Nanobody changes against a Prevotella YD repeat-containing protein

The target was a YD repeat-containing protein from Prevotella sp. ne3005, possibly a single domain of it.

Target sequence: MEMKKVFMTWVLLAVVGSGMAQKKYHDMEVNEVKGPVKSVTMKNWGKPIVTYISPEGKMECEKMSDAVYDENGYLQSIVTQIGGKRTITHTTFIWENGRVKTQIATRKNKKVITNNVYDDRGILVRQIIETDGNEVTYDFYDIQLDDHGNWTSRKTKVAGIEIIYPRTIQYY

Starting nanobody: QVQLQESGGGLVQAGGSLRLSCAASGSDEEIPAMGWYRQAPGKQREFVAISHQFNTNYAGSVKGRFTISRDNAKNTVYLQMNSLEPEDTAVYYCNVVTLFREYWGQGTQVTVSA

This is the structural model for those sequences.
Amino acid sequence: MEMKKVFMTWVLLAVVGSGMAQKKYHDMEVNEVKGPVKSVTMKNWGKPIVTYISPEGKMECEKMSDAVYDENGYLQSIVTQIGGKRTITHTTFIWENGRVKTQIATRKNKKVITNNVYDDRGILVRQIIETDGNEVTYDFYDIQLDDHGNWTSRKTKVAGIEIIYPRTIQYY
Amino acid sequence: QVQLQESGGGLVQAGGSLRLSCAASGSDEEIPAMGWYRQAPGKQREFVAISHQFNTNYAGSVKGRFTISRDNAKNTVYLQMNSLEPEDTAVYYCNVVTLFREYWGQGTQVTVSA
Repeated sequence: MEMKKVFMTWVLLAVVGSGMAQKKYHDMEVNEVKGPVKSVTMKNWGKPIVTYISPEGKMECEKMSDAVYDENGYLQSIVTQIGGKRTITHTTFIWENGRVKTQIATRKNKKVITNNVYDDRGILVRQIIETDGNEVTYDFYDIQLDDHGNWTSRKTKVAGIEIIYPRTIQYY
Repeated sequence: QVQLQESGGGLVQAGGSLRLSCAASGSDEEIPAMGWYRQAPGKQREFVAISHQFNTNYAGSVKGRFTISRDNAKNTVYLQMNSLEPEDTAVYYCNVVTLFREYWGQGTQVTVSA
């Protein structure tokens, strides 16, 4: 009891003192951000949608509900109501190497599978989307990063037309 | 199958305005983008404007004069065309882009007289 207690106390203090403890939740990875992010804002049909990220790494957004996490804080599924229609979307997440590899979204009877490709920096550079036996690939280019290495603007082509994806990131 | 119904074309004097509409029906999938292209006689079809879920974009030649807008409840896109010039004379085509396919309207004639 005596010597073992002292040893365990020293080990615990050393671990806490390192300051490199992982967050309890990993919703920053779902939002493709790193660092002391407080919120991420994107416009949806001209209206802002704000996702708040707690210090523990858990996201909250008014258009999201019923989030389910595994025992290690990785998001497994969520319900969303984004896009102006009254349709509820159920999304499940498959994780690989601490990043979201695959998203499977179900709305009514339609299933959309999105496979994510990241570069060496961990930045999403490609999405391969599949539904009803059809497949399309979206490449992201001209990716603008802020001082924290988080993208604030990126481009893709939809039917040959260049689309610009801006977002605003607020930090603690 | 998506069907497109275009309307609002016609004849207008230079400096005038027109509003085009395009309603999409029959889609069982999300329509993330709706837009307009045009084709003048003897020219290739060219981009005019697109309304995408996250972004709106215009051809340089119409920027500031044309405004695209969308009613998502009706799956309808509009093109408000102000300060029209004779060079805007063309057949205007509605374009709808889903995740996997694009669809084209039959076109509506816009004629701008001097």

Every structure and effect here came from prediction, with nothing measured in a lab. Numbering is sequential along each chain and follows no antibody scheme.

The starting nanobody lay across the target's strands. In CDR2, Gln53 hydrogen-bonded to target Asn44 and Trp45, and Phe54 packed on target Met42 and Tyr165. Framework Tyr37 and Phe47 rested on target Ile161. CDR3 covered the strands around target Ile129 and Val136, while Glu30 in CDR1 formed a salt bridge with target Arg107. Each mutant was compared with the parent sequence, the best design up to that point. All changes were in the binder.

1. Asn55Ser and Phe100Asp were made together. Asn55 had hydrogen-bonded to the backbone of target Ile164, and Phe100 had lain across target Ile129 to Thr131 and Asn134 to Val136. The mutant was expected to enhance affinity and became the parent sequence. Ser55 only grazed the target, while Asp100 packed on target Thr131 and made a backbone hydrogen bond to Asn134. The binder shifted, giving Glu29 salt bridges to target Arg107 and Lys110, which may have outweighed the lost packing.

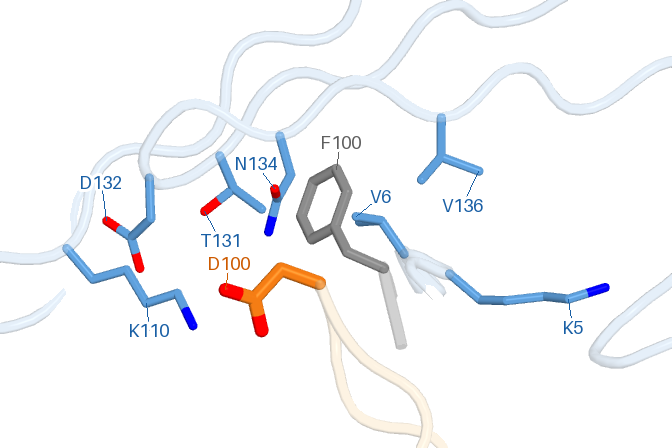
Phe100Asp near target Thr131, Asn134 and Val136, with the old side chain in gray, the new in orange and target residues in blue. Dashes in these pictures mark polar contacts in a single prediction; the description keeps to bonds found in a majority of the models.

2. Glu29Tyr replaced the CDR1 acid paired with target Arg107 and Lys110, and His52Thr replaced a CDR2 ring packed on target Ile163 and Tyr165. Affinity was expected to fall, so the parent sequence stayed. Tyr29 lay against the same basic residues without salt bridges, and Thr52 reached only Ile163. In this combination, nothing seemed to make up for the lost contacts.

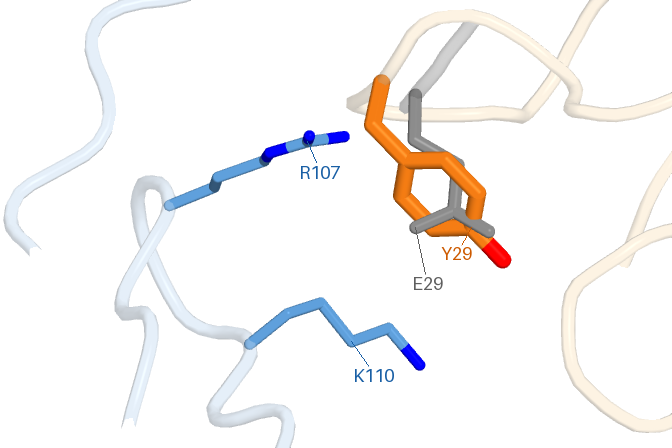
Glu29Tyr beside target Arg107 and Lys110.

3. Phe54Arg and Val97Asp altered residues that had packed on target Met42 and Tyr165, and on target Val158, respectively. The pair was expected to reduce affinity greatly and was dropped. No reliable binding arrangement emerged. Placing charges against largely nonpolar surfaces was a plausible cause, though either change could have been responsible.

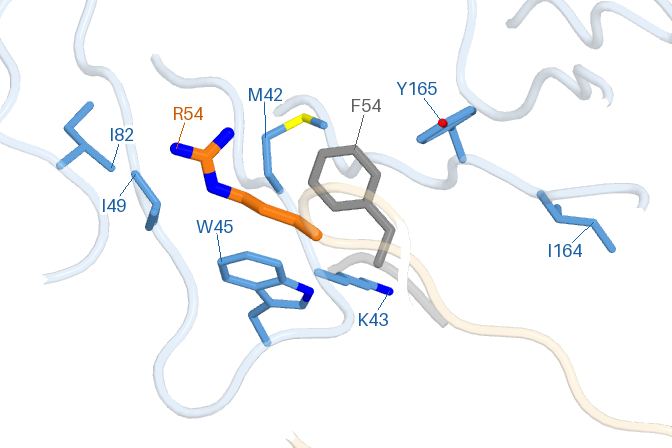
Phe54Arg with target Met42, Lys43 and Tyr165.

4. Glu29Tyr was combined with Gln53Gly. Glu29 had paired with target Arg107 and Lys110, while Gln53 had packed on and hydrogen-bonded to target Asn44 and Trp45. A large reduction in affinity was expected, and neither change was kept. The complex could not be modelled with confidence. Glycine lacks a side chain to bond with Asn44 and may also have loosened the backbone pairing with Trp45.

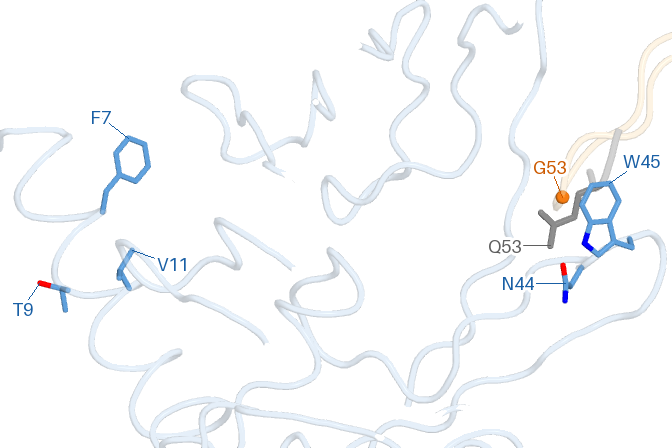
Gln53Gly near target Asn44 and Trp45.

5. Gln53Gly, at the contact with target Asn44 and Trp45, was paired with Val97Leu, at the CDR3 contact with target Val158. This mutant was expected to reduce affinity sharply and was set aside. Its placement was again uncertain. The shared glycine pointed toward a role for Gln53, although the bulkier leucine could also have contributed.

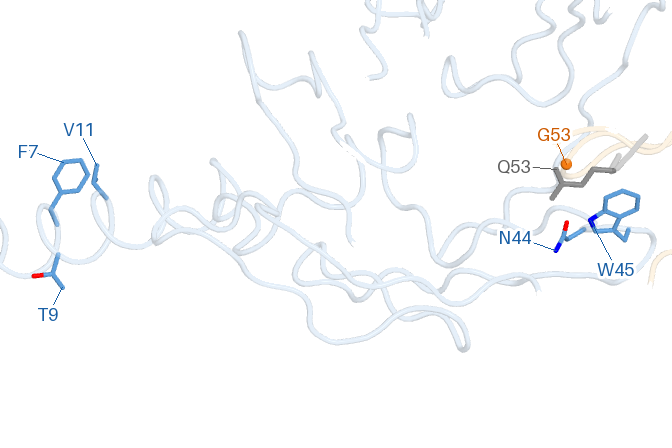
Gln53Gly with target Asn44 and Trp45.

6. Ser27Ala and Arg101Ile changed peripheral residues that had only brushed target Lys85 and Asn134, respectively. They were expected to reduce affinity and were not retained. Ala27 had no consistent partner, and Ile101 still just reached Asn134. Such small differences in contact did not explain the result.

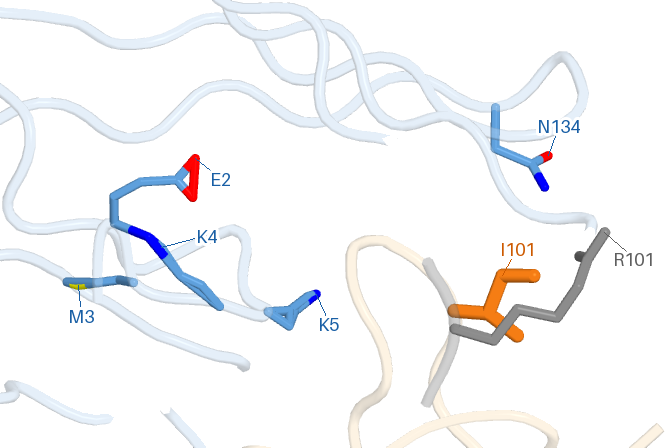
Arg101Ile near target Asn134.

7. Gln53Phe and Asn57Thr both lay in CDR2, where Gln53 had bonded to target Asn44 and Trp45, and Asn57 to the backbone of target Glu162. With weaker binding expected, the parent sequence stood. Phe53 kept the packing and backbone bond with Trp45 but lost Asn44, and Thr57 made only faint contact. Binder Tyr37 also lost a hydrogen bond to the backbone of target Ala159. The amide side chains probably supplied bonds that their replacements could not.

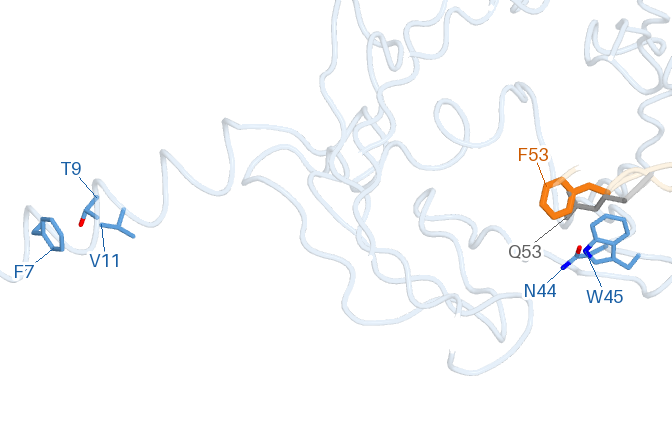
Gln53Phe beside target Asn44 and Trp45.

8. Leu99Val and Asp100Glu were made in CDR3. Leu99 had grazed target Val112, and Asp100 had contacted target Thr131 and Asn134. The changes were expected to reduce affinity and were discarded. Val99 touched the target only lightly. Glu100 gained a salt bridge to target Lys110, but lost the backbone bond to Asn134 and approached target Asp132, where repulsion may have offset the gain.

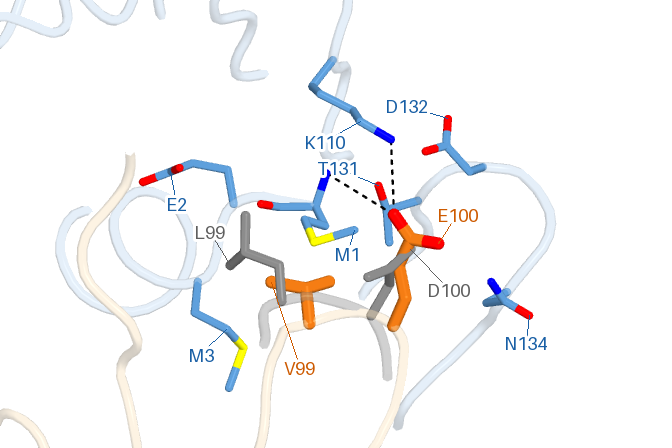
Asp100Glu and Leu99Val with target Lys110, Thr131, Asp132 and Asn134.

9. Glu29Tyr was joined by Pro32Ile in CDR1. Glu29 had formed salt bridges with target Arg107 and Lys110, and Pro32 had scarcely reached target Trp45. This pair was expected to enhance affinity and became the parent sequence. In a shifted pose, Tyr29 packed on target Lys110, Val112 and Thr131 and hydrogen-bonded to Asp132. Ile32 met target Val158, binder Asp28 met Lys110, and binder Ile50 packed on target Ile161 and Ile163. Since Tyr29 had fared poorly with other partners, Ile32 may have helped reposition the loop to suit it.

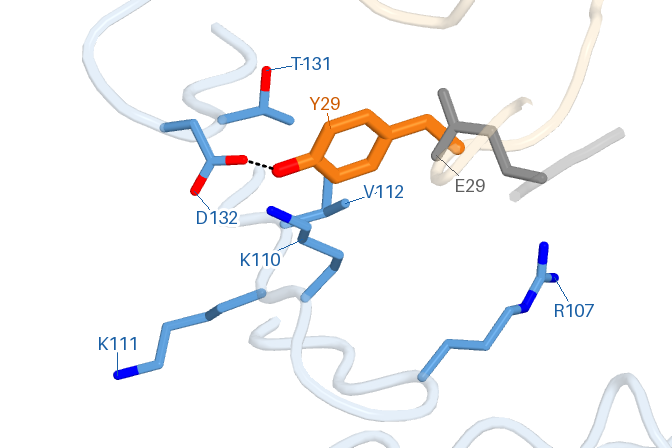
Glu29Tyr among target Lys110, Val112, Thr131 and Asp132.

10. Ile50Val shortened a side chain packed on target Ile161 and Ile163, and Arg101Phe replaced one that skimmed target Asp132 and Asn134. Affinity was expected to drop substantially, and the mutant was not kept. Val50 hardly reached the isoleucines, and Phe101 found no stable partner. Looser nonpolar packing was a likely cost, but this was also another loss that involved replacing Arg101.

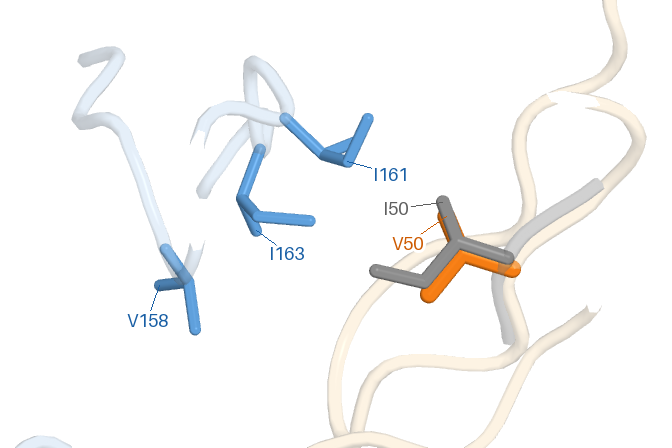
Ile50Val facing target Val158, Ile161 and Ile163.

11. Tyr29Phe removed the hydroxyl from a residue hydrogen-bonded to target Asp132, while Asp100Phe restored the original ring at a position packed on target Thr131 and Asn134. The mutant was expected to reduce affinity, leaving the parent sequence in place. The binder moved, and Phe29 retained only Thr131. Phe100 spread onto target Glu135 and Val136, but binder Asp28 and Leu99 lost target Lys110 and Val112, respectively. The wider CDR3 contact apparently did not compensate for the weakened CDR1 contact.

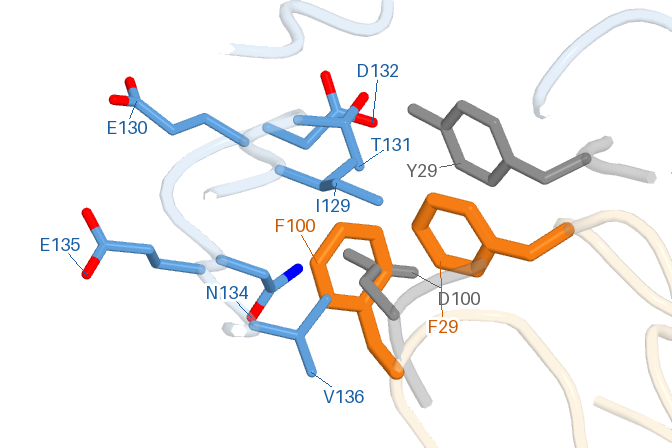
Asp100Phe and Tyr29Phe with target Thr131, Asp132, Asn134 and Val136.

12. Ile32Phe and Gln53Tyr put aromatic rings at the contact with target Val158 and the contact with target Asn44 and Trp45. They were expected to reduce affinity severely and were dropped. The prediction gave no dependable complex. Crowding was possible, and losing the Gln53 amide had also accompanied every earlier setback involving that position.

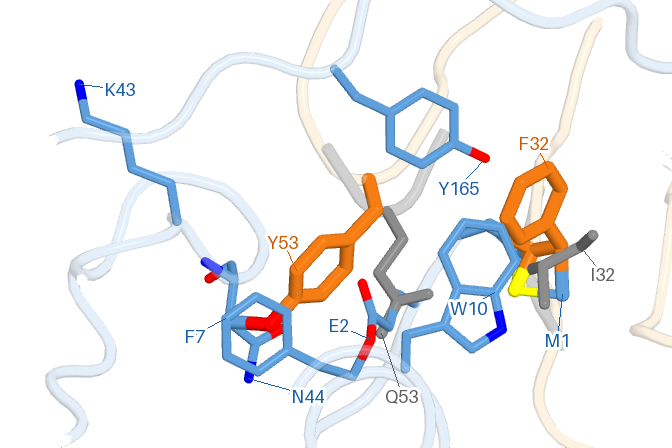
Gln53Tyr and Ile32Phe near target Lys43, Asn44 and Tyr165.

13. His52Thr was paired with Glu102Gln. His52 had packed on target Val158, Ile163 and Tyr165, and Glu102 on target Ala159. Enhanced affinity was expected, and the mutant became the parent sequence. Thr52 touched only Ile163 and Gln102 barely met Ala159, while binder Ile50 and Val97 lost target Ile163 and Val158, respectively. The contacts did not account for the gain. Removing a charge beside a nonpolar residue might have helped, and Thr52 may have suited the remodelled CDR1 better than the earlier one.

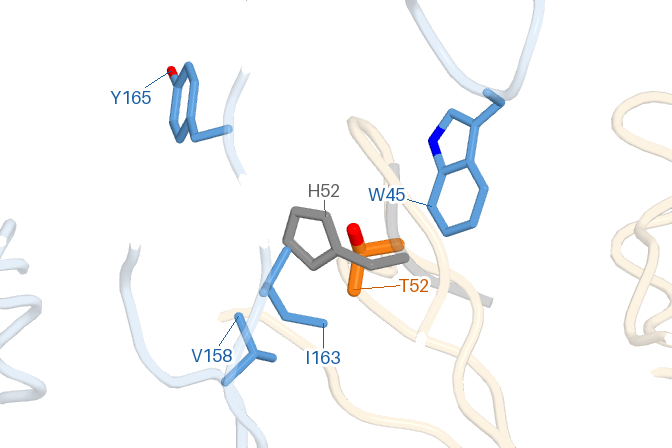
His52Thr near target Val158, Ile163 and Tyr165.

14. Phe54Leu and Asn57Phe changed the CDR2 ring on target Met42 and Tyr165 and the amide bonded to the backbone of target Glu162. The combination was expected to reduce affinity markedly and was not carried forward. Leu54 kept its neighbors and added target Lys43, while Phe57 packed on target Ile163 and Ile164 without the hydrogen bond. Extra packing was probably a poor substitute for that bond, the fit of the Phe54 ring, or both.

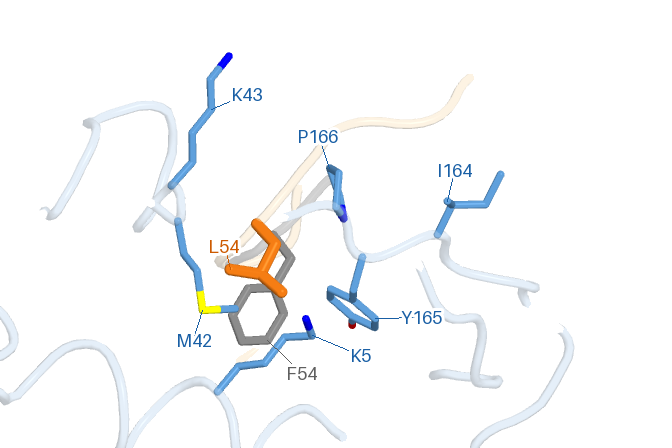
Phe54Leu beside target Met42, Lys43 and Tyr165.

15. Asp28Leu and Leu99Ala replaced residues packed on target Lys110 and Val112, respectively. Affinity was expected to decline, so the parent sequence was retained. Leu28 had no lasting contact, and Ala99 only grazed the target. The pose shifted, taking binder Tyr29 away from target Thr131 and Asp132, which suggested that one or both original residues had helped hold it there.

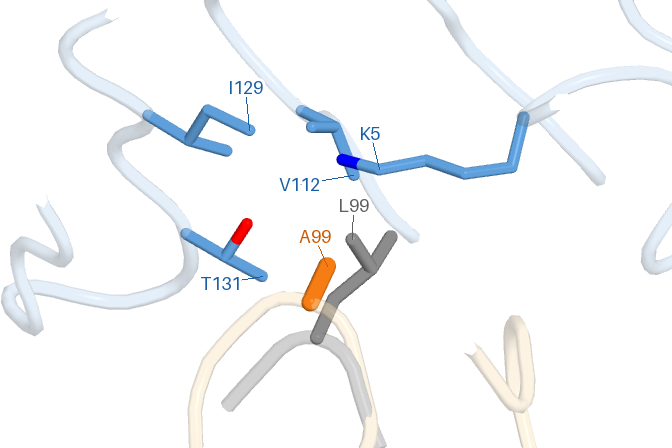
Leu99Ala near target Val112, Ile129 and Thr131.

The best design was mutant 13, carrying Glu29Tyr, Pro32Ile, His52Thr, Asn55Ser, Phe100Asp and Glu102Gln. It was expected to enhance affinity greatly over the start, although its modelled interface was only moderately confident.

Final nanobody: QVQLQESGGGLVQAGGSLRLSCAASGSDYEIIAMGWYRQAPGKQREFVAISTQFSTNYAGSVKGRFTISRDNAKNTVYLQMNSLEPEDTAVYYCNVVTLDRQYWGQGTQVTVSA

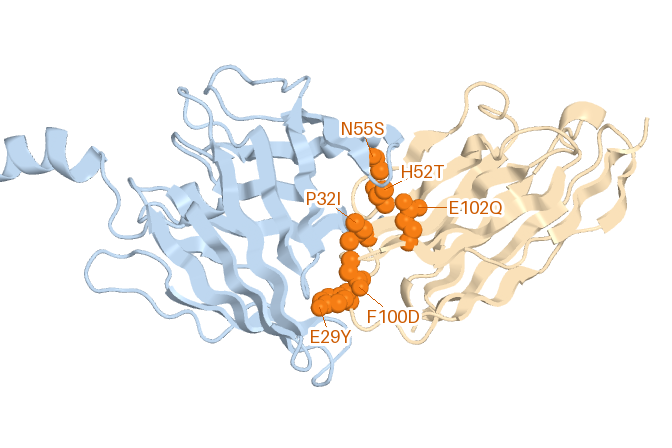
The final complex, with the target in pale blue, the binder in pale orange and side chains that differ from the start as orange spheres.

Because changes came in pairs, preferences at single positions remained inferences. The predictions favored a CDR2 with amides at Gln53 and Asn57, bonding to target Asn44 and the Glu162 backbone, and an aromatic Phe54 against target Met42 and Tyr165. Ser55 bonded to the backbone of target Ile164, and framework Arg70 and Asn72 packed on target Trp45. The nonpolar patch of target Val158, Ile161 and Ile163 suited binder Ile32, Phe47, Ile50 and Thr52. Around target Lys110, Val112 and Asp132, the predictions favored the ring and hydroxyl of Tyr29, in the company of Ile32 and supported by Asp28 and Leu99. They preferred a short acid at binder position 100 to glutamate or phenylalanine. They disfavored mutants that replaced Gln53, Asn57 or Arg101, shortened Ile50 or Leu99, or put charges against the nonpolar patches.